User: The target is a DUF1902 domain-containing protein from Geobacter sp.: MKDDRLVYSAEQQINDEHYCISVYCRSDGRHYAKTFLSETDIIINDGSSLEEVLRIHRDLLPLAVTSRRSREILRSPRQELQEA

The starting nanobody, numbered sequentially along its chain, is: QVQLVESGGGLVQPGGSLRLSCAASGFTLTDYGLYWVRQAPGKGPEWLSHMAARTGTTKYTDSVKGRFTISRDNAKNTLYLQMNSLKPDDTAVYYCVAEKGGEPIISYWGQGTQVTVSS

Modelled complex:
Amino acid sequence: MKDDRLVYSAEQQINDEHYCISVYCRSDGRHYAKTFLSETDIIINDGSSLEEVLRIHRDLLPLAVTSRRSREILRSPRQELQEA
Amino acid sequence: QVQLVESGGGLVQPGGSLRLSCAASGFTLTDYGLYWVRQAPGKGPEWLSHMAARTGTTKYTDSVKGRFTISRDNAKNTLYLQMNSLKPDDTAVYYCVAEKGGEPIISYWGQGTQVTVSS
């Protein structure tokens, strides 16, 4: 089993949906925060401490969640075809 | 430890140029799909450009196509965004994102660099 320990959990509501933030501590004392956007889509942010990584993750999670439309537009055939 | 650090932001006049950098550590950029994303004040985030893993194929949203160029320096493990013909509407915090395909898909974000286009 990996040595990463779950040390904190919280929820964040974005656009009427709830997302779980899980913070893990590695054996070297560094931390990462992890959220499943879906069963197959994960966002992870690394940091030096629980407080730092949680702050970073809370700032970035809304961007990741709310930008799905812009990301899909970037991959849209209409947008790919407009300029050379 | 995976880390992305953006730099190169600043204040620039309309019509000017900036080059943003995104230095990666803890992984090899060529194995990841790479993106630039921006968030302007009071707006939702916008995914601007993509560089595909392995092939390096690039795509751009209409708002930046022809003005911005995504590129990668493999020796420095660094992603770039060359921004030309900057407009006040380009004012935003700019983020780089690395996405590892597979099951699950895992994404990592930088903490952002501020770009301000104003006279």

Advisor: All structures and binding effects here are computed predictions, not experimental measurements.

User: Does tyrosine in place of the binder's Ile105 damage the interface?

Advisor: No, binding is predicted to hold, and the starting design remains the baseline. Either residue at this CDR3 position makes backbone hydrogen bonds with target Thr40 and Ile42, which may explain why the side chain matters little.

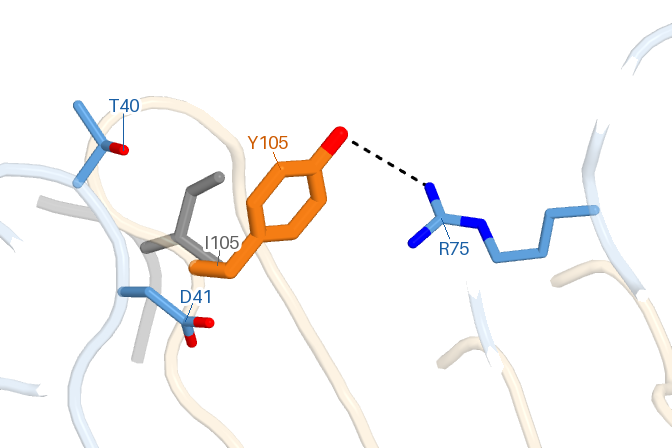
Tyrosine (orange) in place of Ile105 (gray), with target Thr40, Asp41 and Arg75 (blue). Dashes in these pictures mark polar contacts in a single prediction; some don't hold up in repeat predictions, and the text doesn't count them.

User: Would aspartate in place of Ser107, with leucine in place of Tyr108, make it bind any differently?

Advisor: Yes, more weakly in the predictions, so neither is kept. In CDR3, Ser107 pairs with the backbone of target Ile42 and Ile44, while Tyr108 rests against that same Ile44. The variant cannot be placed reliably, and neither change can be blamed alone.

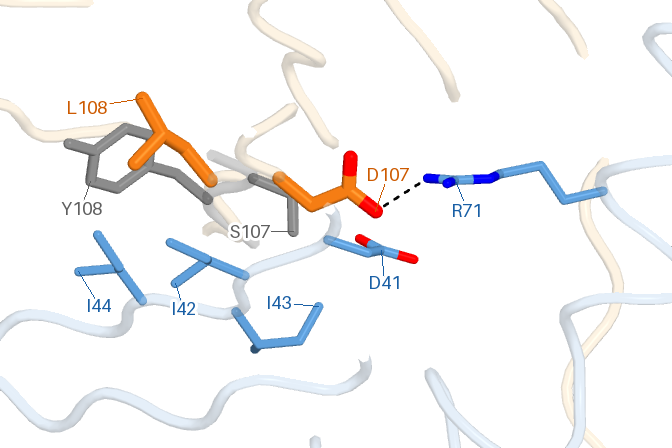
Aspartate and leucine in place of Ser107 and Tyr108, with target Ile42, Ile44 and Arg71.

User: Is binding tighter or looser with isoleucine in place of Pro104?

Advisor: Neither; predicted affinity about matches the baseline, so proline stays. Both nonpolar side chains lie against target Thr40 and Ile42 from CDR3. New contacts elsewhere, with target Leu74 and Arg75, bring no clear benefit.

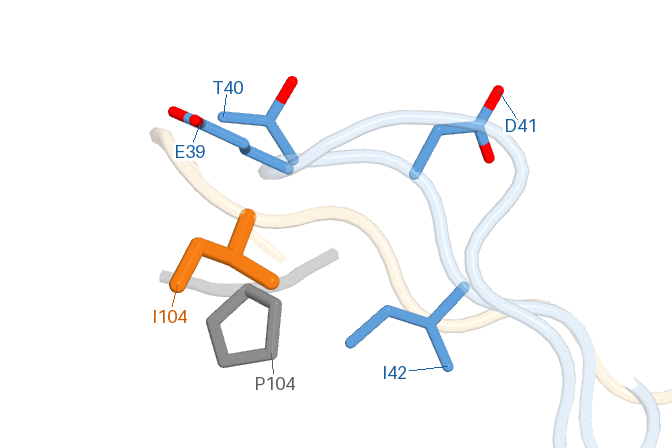
Isoleucine in place of Pro104, with target Thr40 and Ile42.

User: Does valine in place of Ser107 harm the interface?

Advisor: No, it is predicted to benefit binding, and it enters the baseline. Backbone pairing with target Ile42 and Ile44 survives, though serine's additional hydrogen bond goes. Valine branches at its beta carbon and favors an extended backbone, which may suit pairing with this target strand. Elsewhere, binder Tyr35 gains a hydrogen bond to target Arg75, binder His50 meets target Leu74 and Arg75, and binder Trp47 loses its backbone bond to target Ser70.

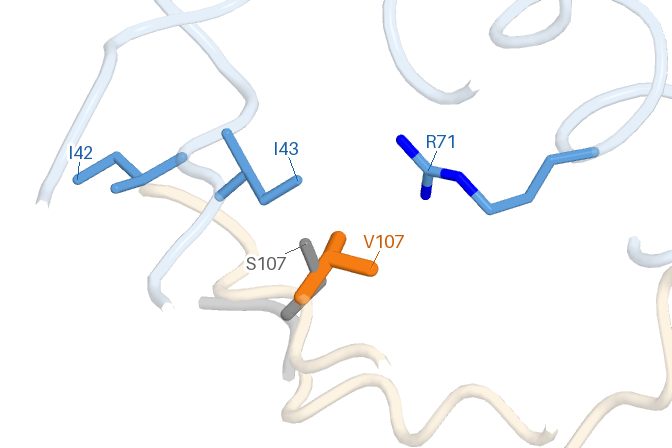
Valine in place of Ser107, with target Ile42, Ile43 and Arg71.

User: Would leucine in place of Val107 alter binding?

Advisor: Yes, modelled binding weakens, so valine stays. Leucine keeps the backbone bonds and also reaches target Arg71. Its bulk or lower strand preference may outweigh that added contact.

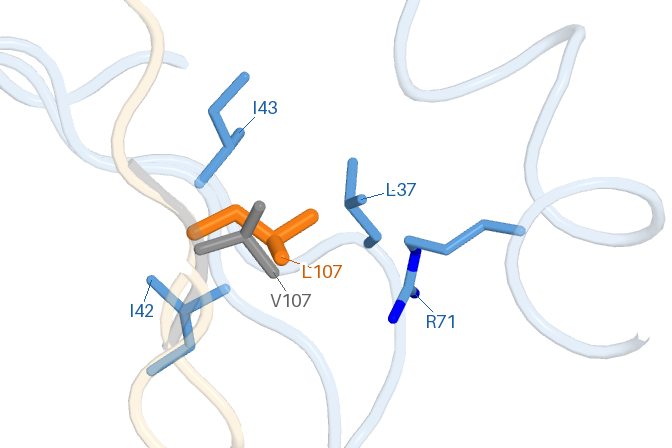
Leucine in place of Val107, with target Leu37, Ile42, Ile43 and Arg71.

User: Is binding tighter or looser with aspartate in place of Lys59 and histidine in place of Ile105?

Advisor: Far looser, by prediction, and both are dropped. In the baseline, Lys59 in CDR2 donates hydrogen bonds to the backbone of target Leu74 and Ser76, while Ile105 pairs with target Thr40 and Ile42. No dependable complex emerges afterward. Aspartate cannot donate those bonds, but histidine may share the blame.

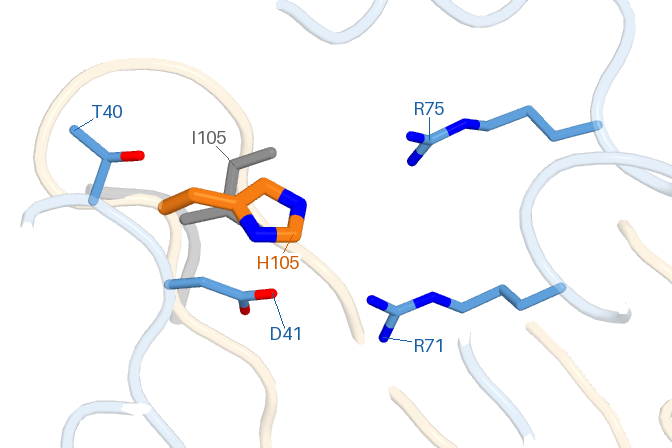
Histidine in place of Ile105, with target Thr40, Asp41, Arg71 and Arg75.

User: Does methionine in place of Val107 damage the interface?

Advisor: Yes, predicted binding suffers greatly, so valine remains. Its pairing with target Ile42 and Ile44 gives way to an uncertain arrangement, suggesting that a long, flexible side chain fits poorly here.

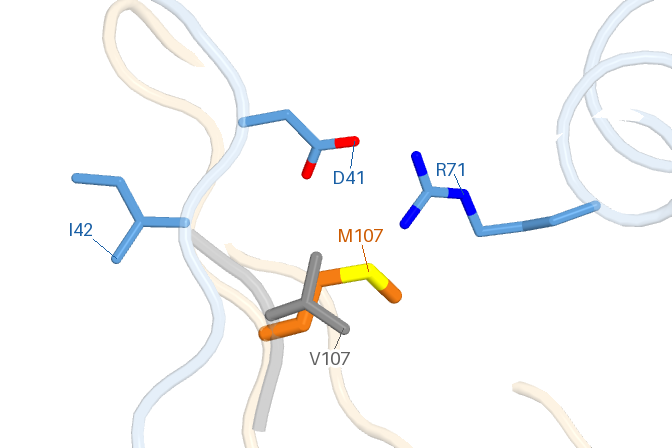
Methionine in place of Val107, with target Asp41, Ile42 and Arg71.

User: Would alanine in place of Val107 make it bind differently?

Advisor: Yes, far more weakly in the predictions, and alanine is discarded. The binder no longer settles convincingly against the target strand. Smallness alone seems insufficient: alanine lacks the branching that may steady the backbone pairing.

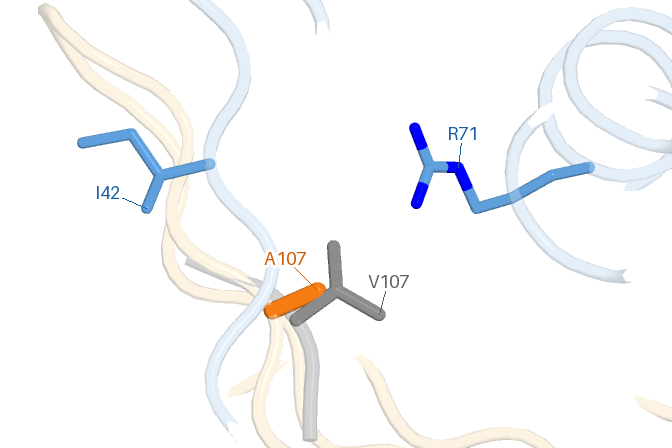
Alanine in place of Val107, with target Ile42 and Arg71.

User: Do tryptophan in place of Lys59 and isoleucine in place of Val107 tighten or loosen binding?

Advisor: They loosen predicted binding sharply, and neither is kept. Lysine's bonds to target Leu74 and Ser76 and valine's strand pairing give way to no reliable arrangement. Losing lysine's amino group or adding bulk at either site could be responsible.

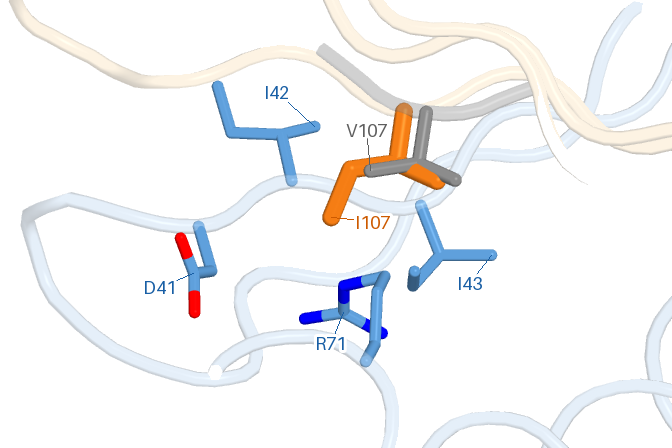
Isoleucine in place of Val107, with target Asp41, Ile42, Ile43 and Arg71.

User: Does isoleucine in place of Leu29 hurt the interface?

Advisor: No, binding is expected to improve, and the change joins the baseline. Neither residue at this CDR1 position touches the target consistently, so the contacts do not explain the gain.

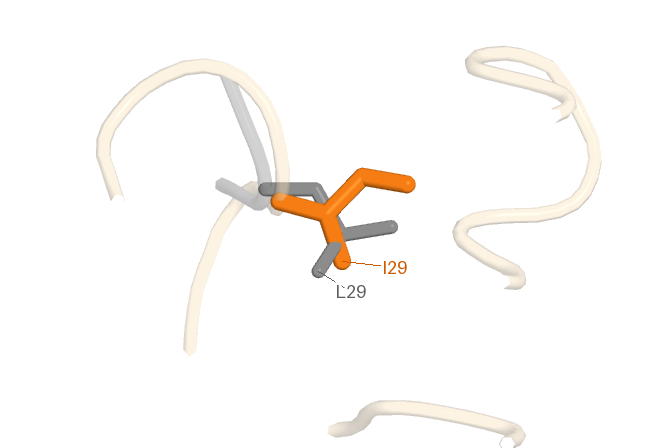
Isoleucine in place of Leu29, with no target residue near enough to draw.

User: Would aspartate in place of Val107 affect binding?

Advisor: Yes, computed binding is weaker, so valine stays. Aspartate retains the backbone pairing, touches target Ile43 and forms salt bridges with target Arg68 and Arg71. However, it sits near the target's negatively charged Asp41, and binder Trp109 loses contact with target Ile43. Repulsion and lost packing may cost more than the salt bridges return.

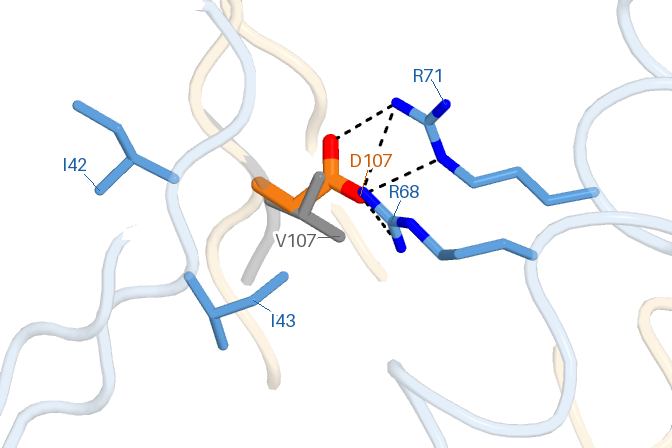
Aspartate in place of Val107, with target Ile42, Ile43, Arg68 and Arg71.

User: With Ile29 now in the baseline, is leucine in place of Val107 tighter or looser?

Advisor: Looser again in the predictions, and it is set aside. Leucine preserves the backbone bonds and adds contact with target Arg71, while binder Trp47 stops resting against target Ser70. This again suggests that extra reach is unhelpful here.

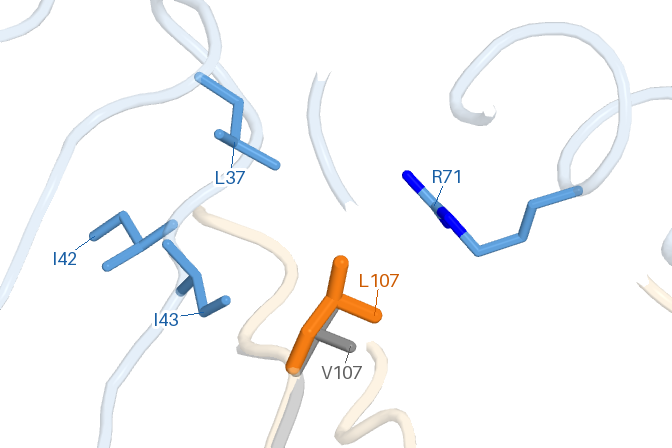
Leucine in place of Val107, with target Leu37, Ile42, Ile43 and Arg71.

User: Do leucine in place of Lys59 and isoleucine in place of Val107 damage the interface?

Advisor: Yes, predicted binding suffers badly, leaving the baseline unchanged. No trustworthy complex shows what becomes of the strand pairing. Leucine's side chain cannot reproduce lysine's hydrogen bonds to target Leu74 and Ser76, but isoleucine is untested alone, so the cause is unresolved.

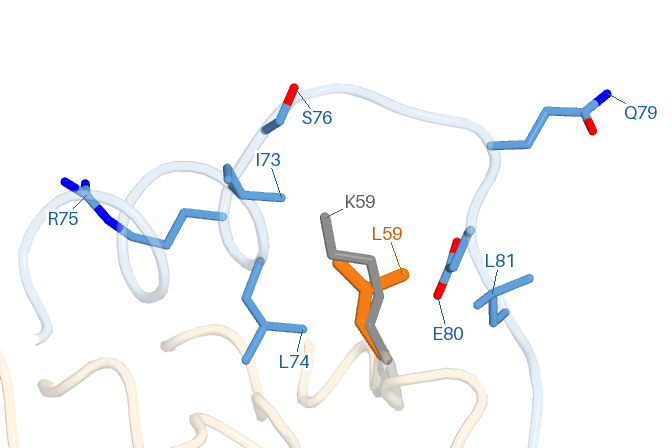
Leucine in place of Lys59, with target Leu74, Arg75 and Ser76.

User: Would serine in place of Glu99 make it bind any differently?

Advisor: Yes, far more weakly by prediction, so glutamate stays. This CDR3 residue forms salt bridges with target Arg71 and Arg75. With short, neutral serine the binder's placement becomes uncertain, suggesting that the charge pairing anchors the interface.

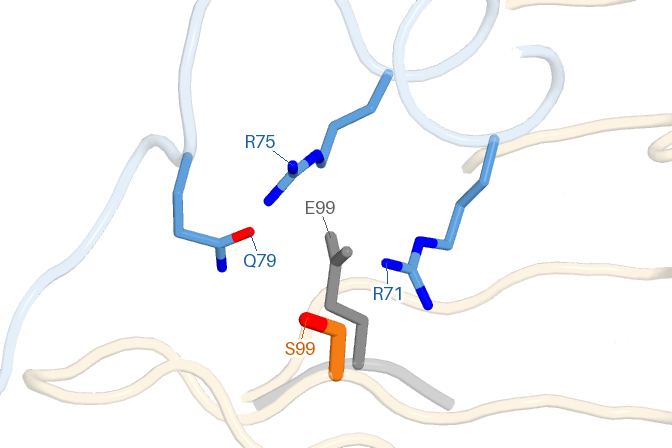
Serine in place of Glu99, with target Arg71, Arg75 and Gln79.

User: Is binding tighter or looser with valine in place of Ile106?

Advisor: Tighter, as modelled, and the change is carried forward. Both residues at this CDR3 position lean on target Ile44. Valine keeps the branching with one less carbon and may fit more comfortably, though the contacts reveal no difference.

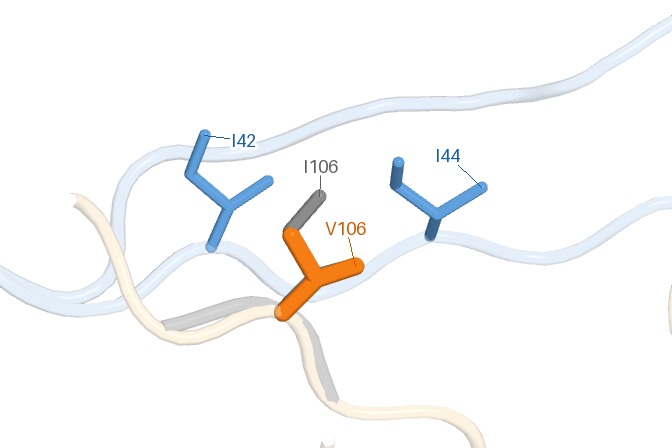
Valine in place of Ile106, with target Ile42 and Ile44.

User: Do asparagine in place of Tyr35 and threonine in place of Val107 harm the interface?

Advisor: No, together they improve predicted binding, and both enter the baseline. Tyr35 in CDR1 contacts target Arg71, Leu74 and Arg75, hydrogen bonding to the last, whereas asparagine only grazes that arginine. Threonine keeps valine's shape and backbone pairing while adding a hydroxyl, which may suit the charged surroundings.

Elsewhere, binder Pro45 meets target Thr66, and binder Trp47 regains its backbone bond to target Ser70. Binder Lys59 loses its bond to target Ser76, and binder Glu99 its packing against target Arg75. Neither change can take the credit alone.

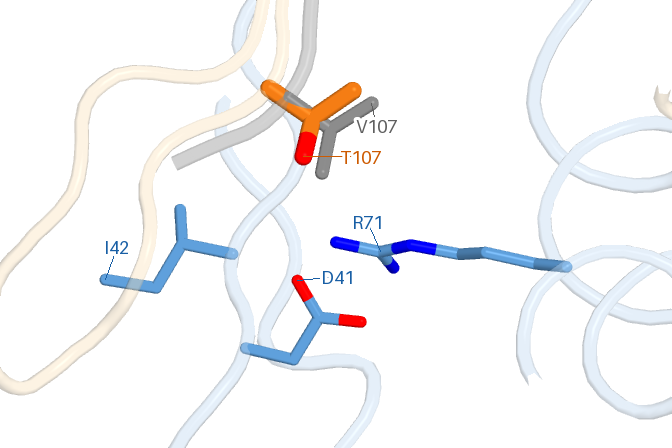
Threonine in place of Val107, with target Asp41, Ile42 and Arg71.

User: Would asparagine in place of His50 alter binding?

Advisor: No, predicted binding is essentially the same, so histidine remains. This CDR2 position keeps contact with target Leu74 but loses target Arg75, suggesting that the latter contact is dispensable.

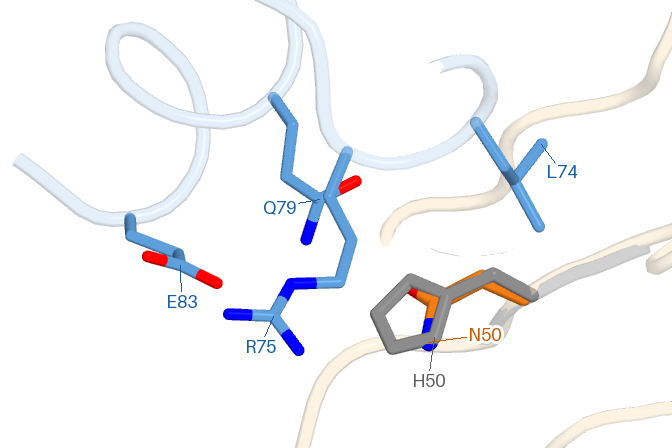
Asparagine in place of His50, with target Leu74 and Arg75.

User: Does asparagine in place of Gly33 give a tighter or looser binder?

Advisor: Neither; computed affinity stays near the baseline, and glycine is retained. This CDR1 glycine has no lasting target contact, and asparagine merely brushes target Arg75, probably too lightly to matter.

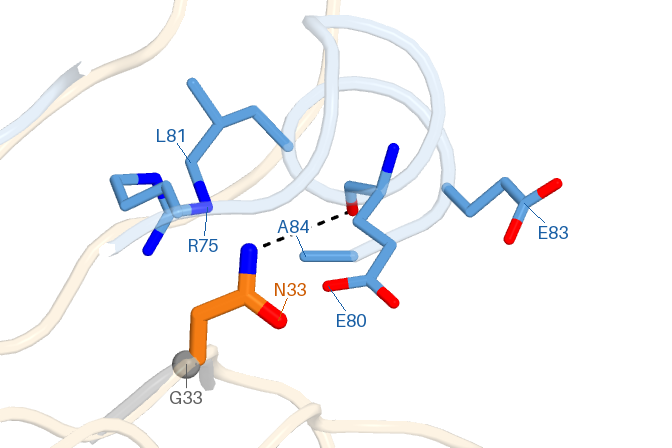
Asparagine in place of Gly33, with target Arg75, Glu80 and Leu81.

User: Does valine in place of Ile105 damage the interface?

Advisor: No, binding is expected to hold, and isoleucine stays. Backbone pairing with target Thr40 and Ile42 persists. Binder Thr107 gains a hydrogen bond to the backbone of target Ile42, while binder Lys65 approaches the like-charged target Arg78, with no evident net effect.

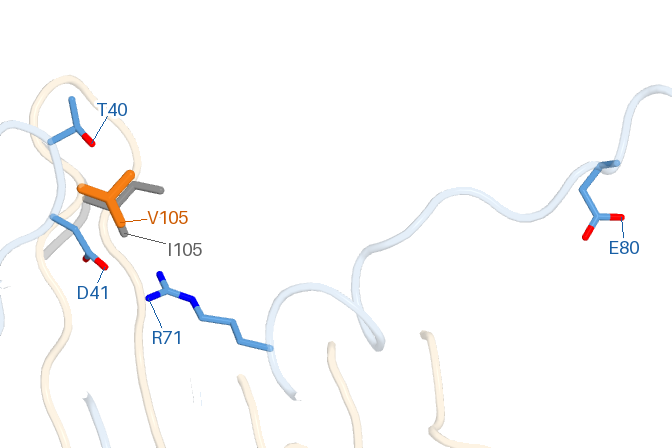
Valine in place of Ile105, with target Thr40, Asp41, Arg71 and Glu80.

User: Which design is best overall?

Advisor: The one carrying Ile29, Asn35, Val106 and Thr107, which is predicted to bind far better than the start: QVQLVESGGGLVQPGGSLRLSCAASGFTITDYGLNWVRQAPGKGPEWLSHMAARTGTTKYTDSVKGRFTISRDNAKNTLYLQMNSLKPDDTAVYYCVAEKGGEPIVTYWGQGTQVTVSS

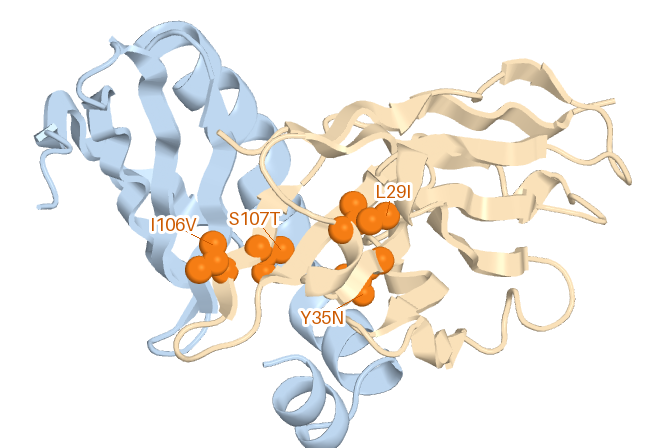
The final complex, with the target pale blue, the binder pale orange and the changed side chains as orange spheres.

User: What does this target want from a binder?

Advisor: The predictions favor a CDR3 whose positions 105 and 107 pair with the backbone of target Thr40, Ile42 and Ile44. Binder position 105 accepts isoleucine, tyrosine or valine, whereas 107 prefers a compact, branched side chain: valine, or threonine alongside Asn35. They also favor valine at 106 against target Ile44, glutamate at 99 facing target Arg71 and Arg75, and isoleucine at 29, for unclear reasons.

In the binder's framework, Pro45, Trp47, Tyr95 and Trp109 cover the target's helical surface, including Leu60, Leu63 and Ser67. Their nonpolar and aromatic rings appear to suit it, although alternatives are untested.

The predictions argue against leucine, methionine, alanine or aspartate at binder position 107, and against removing the charge at 99. Replacing binder Lys59 also looks risky, though that evidence comes only from paired changes.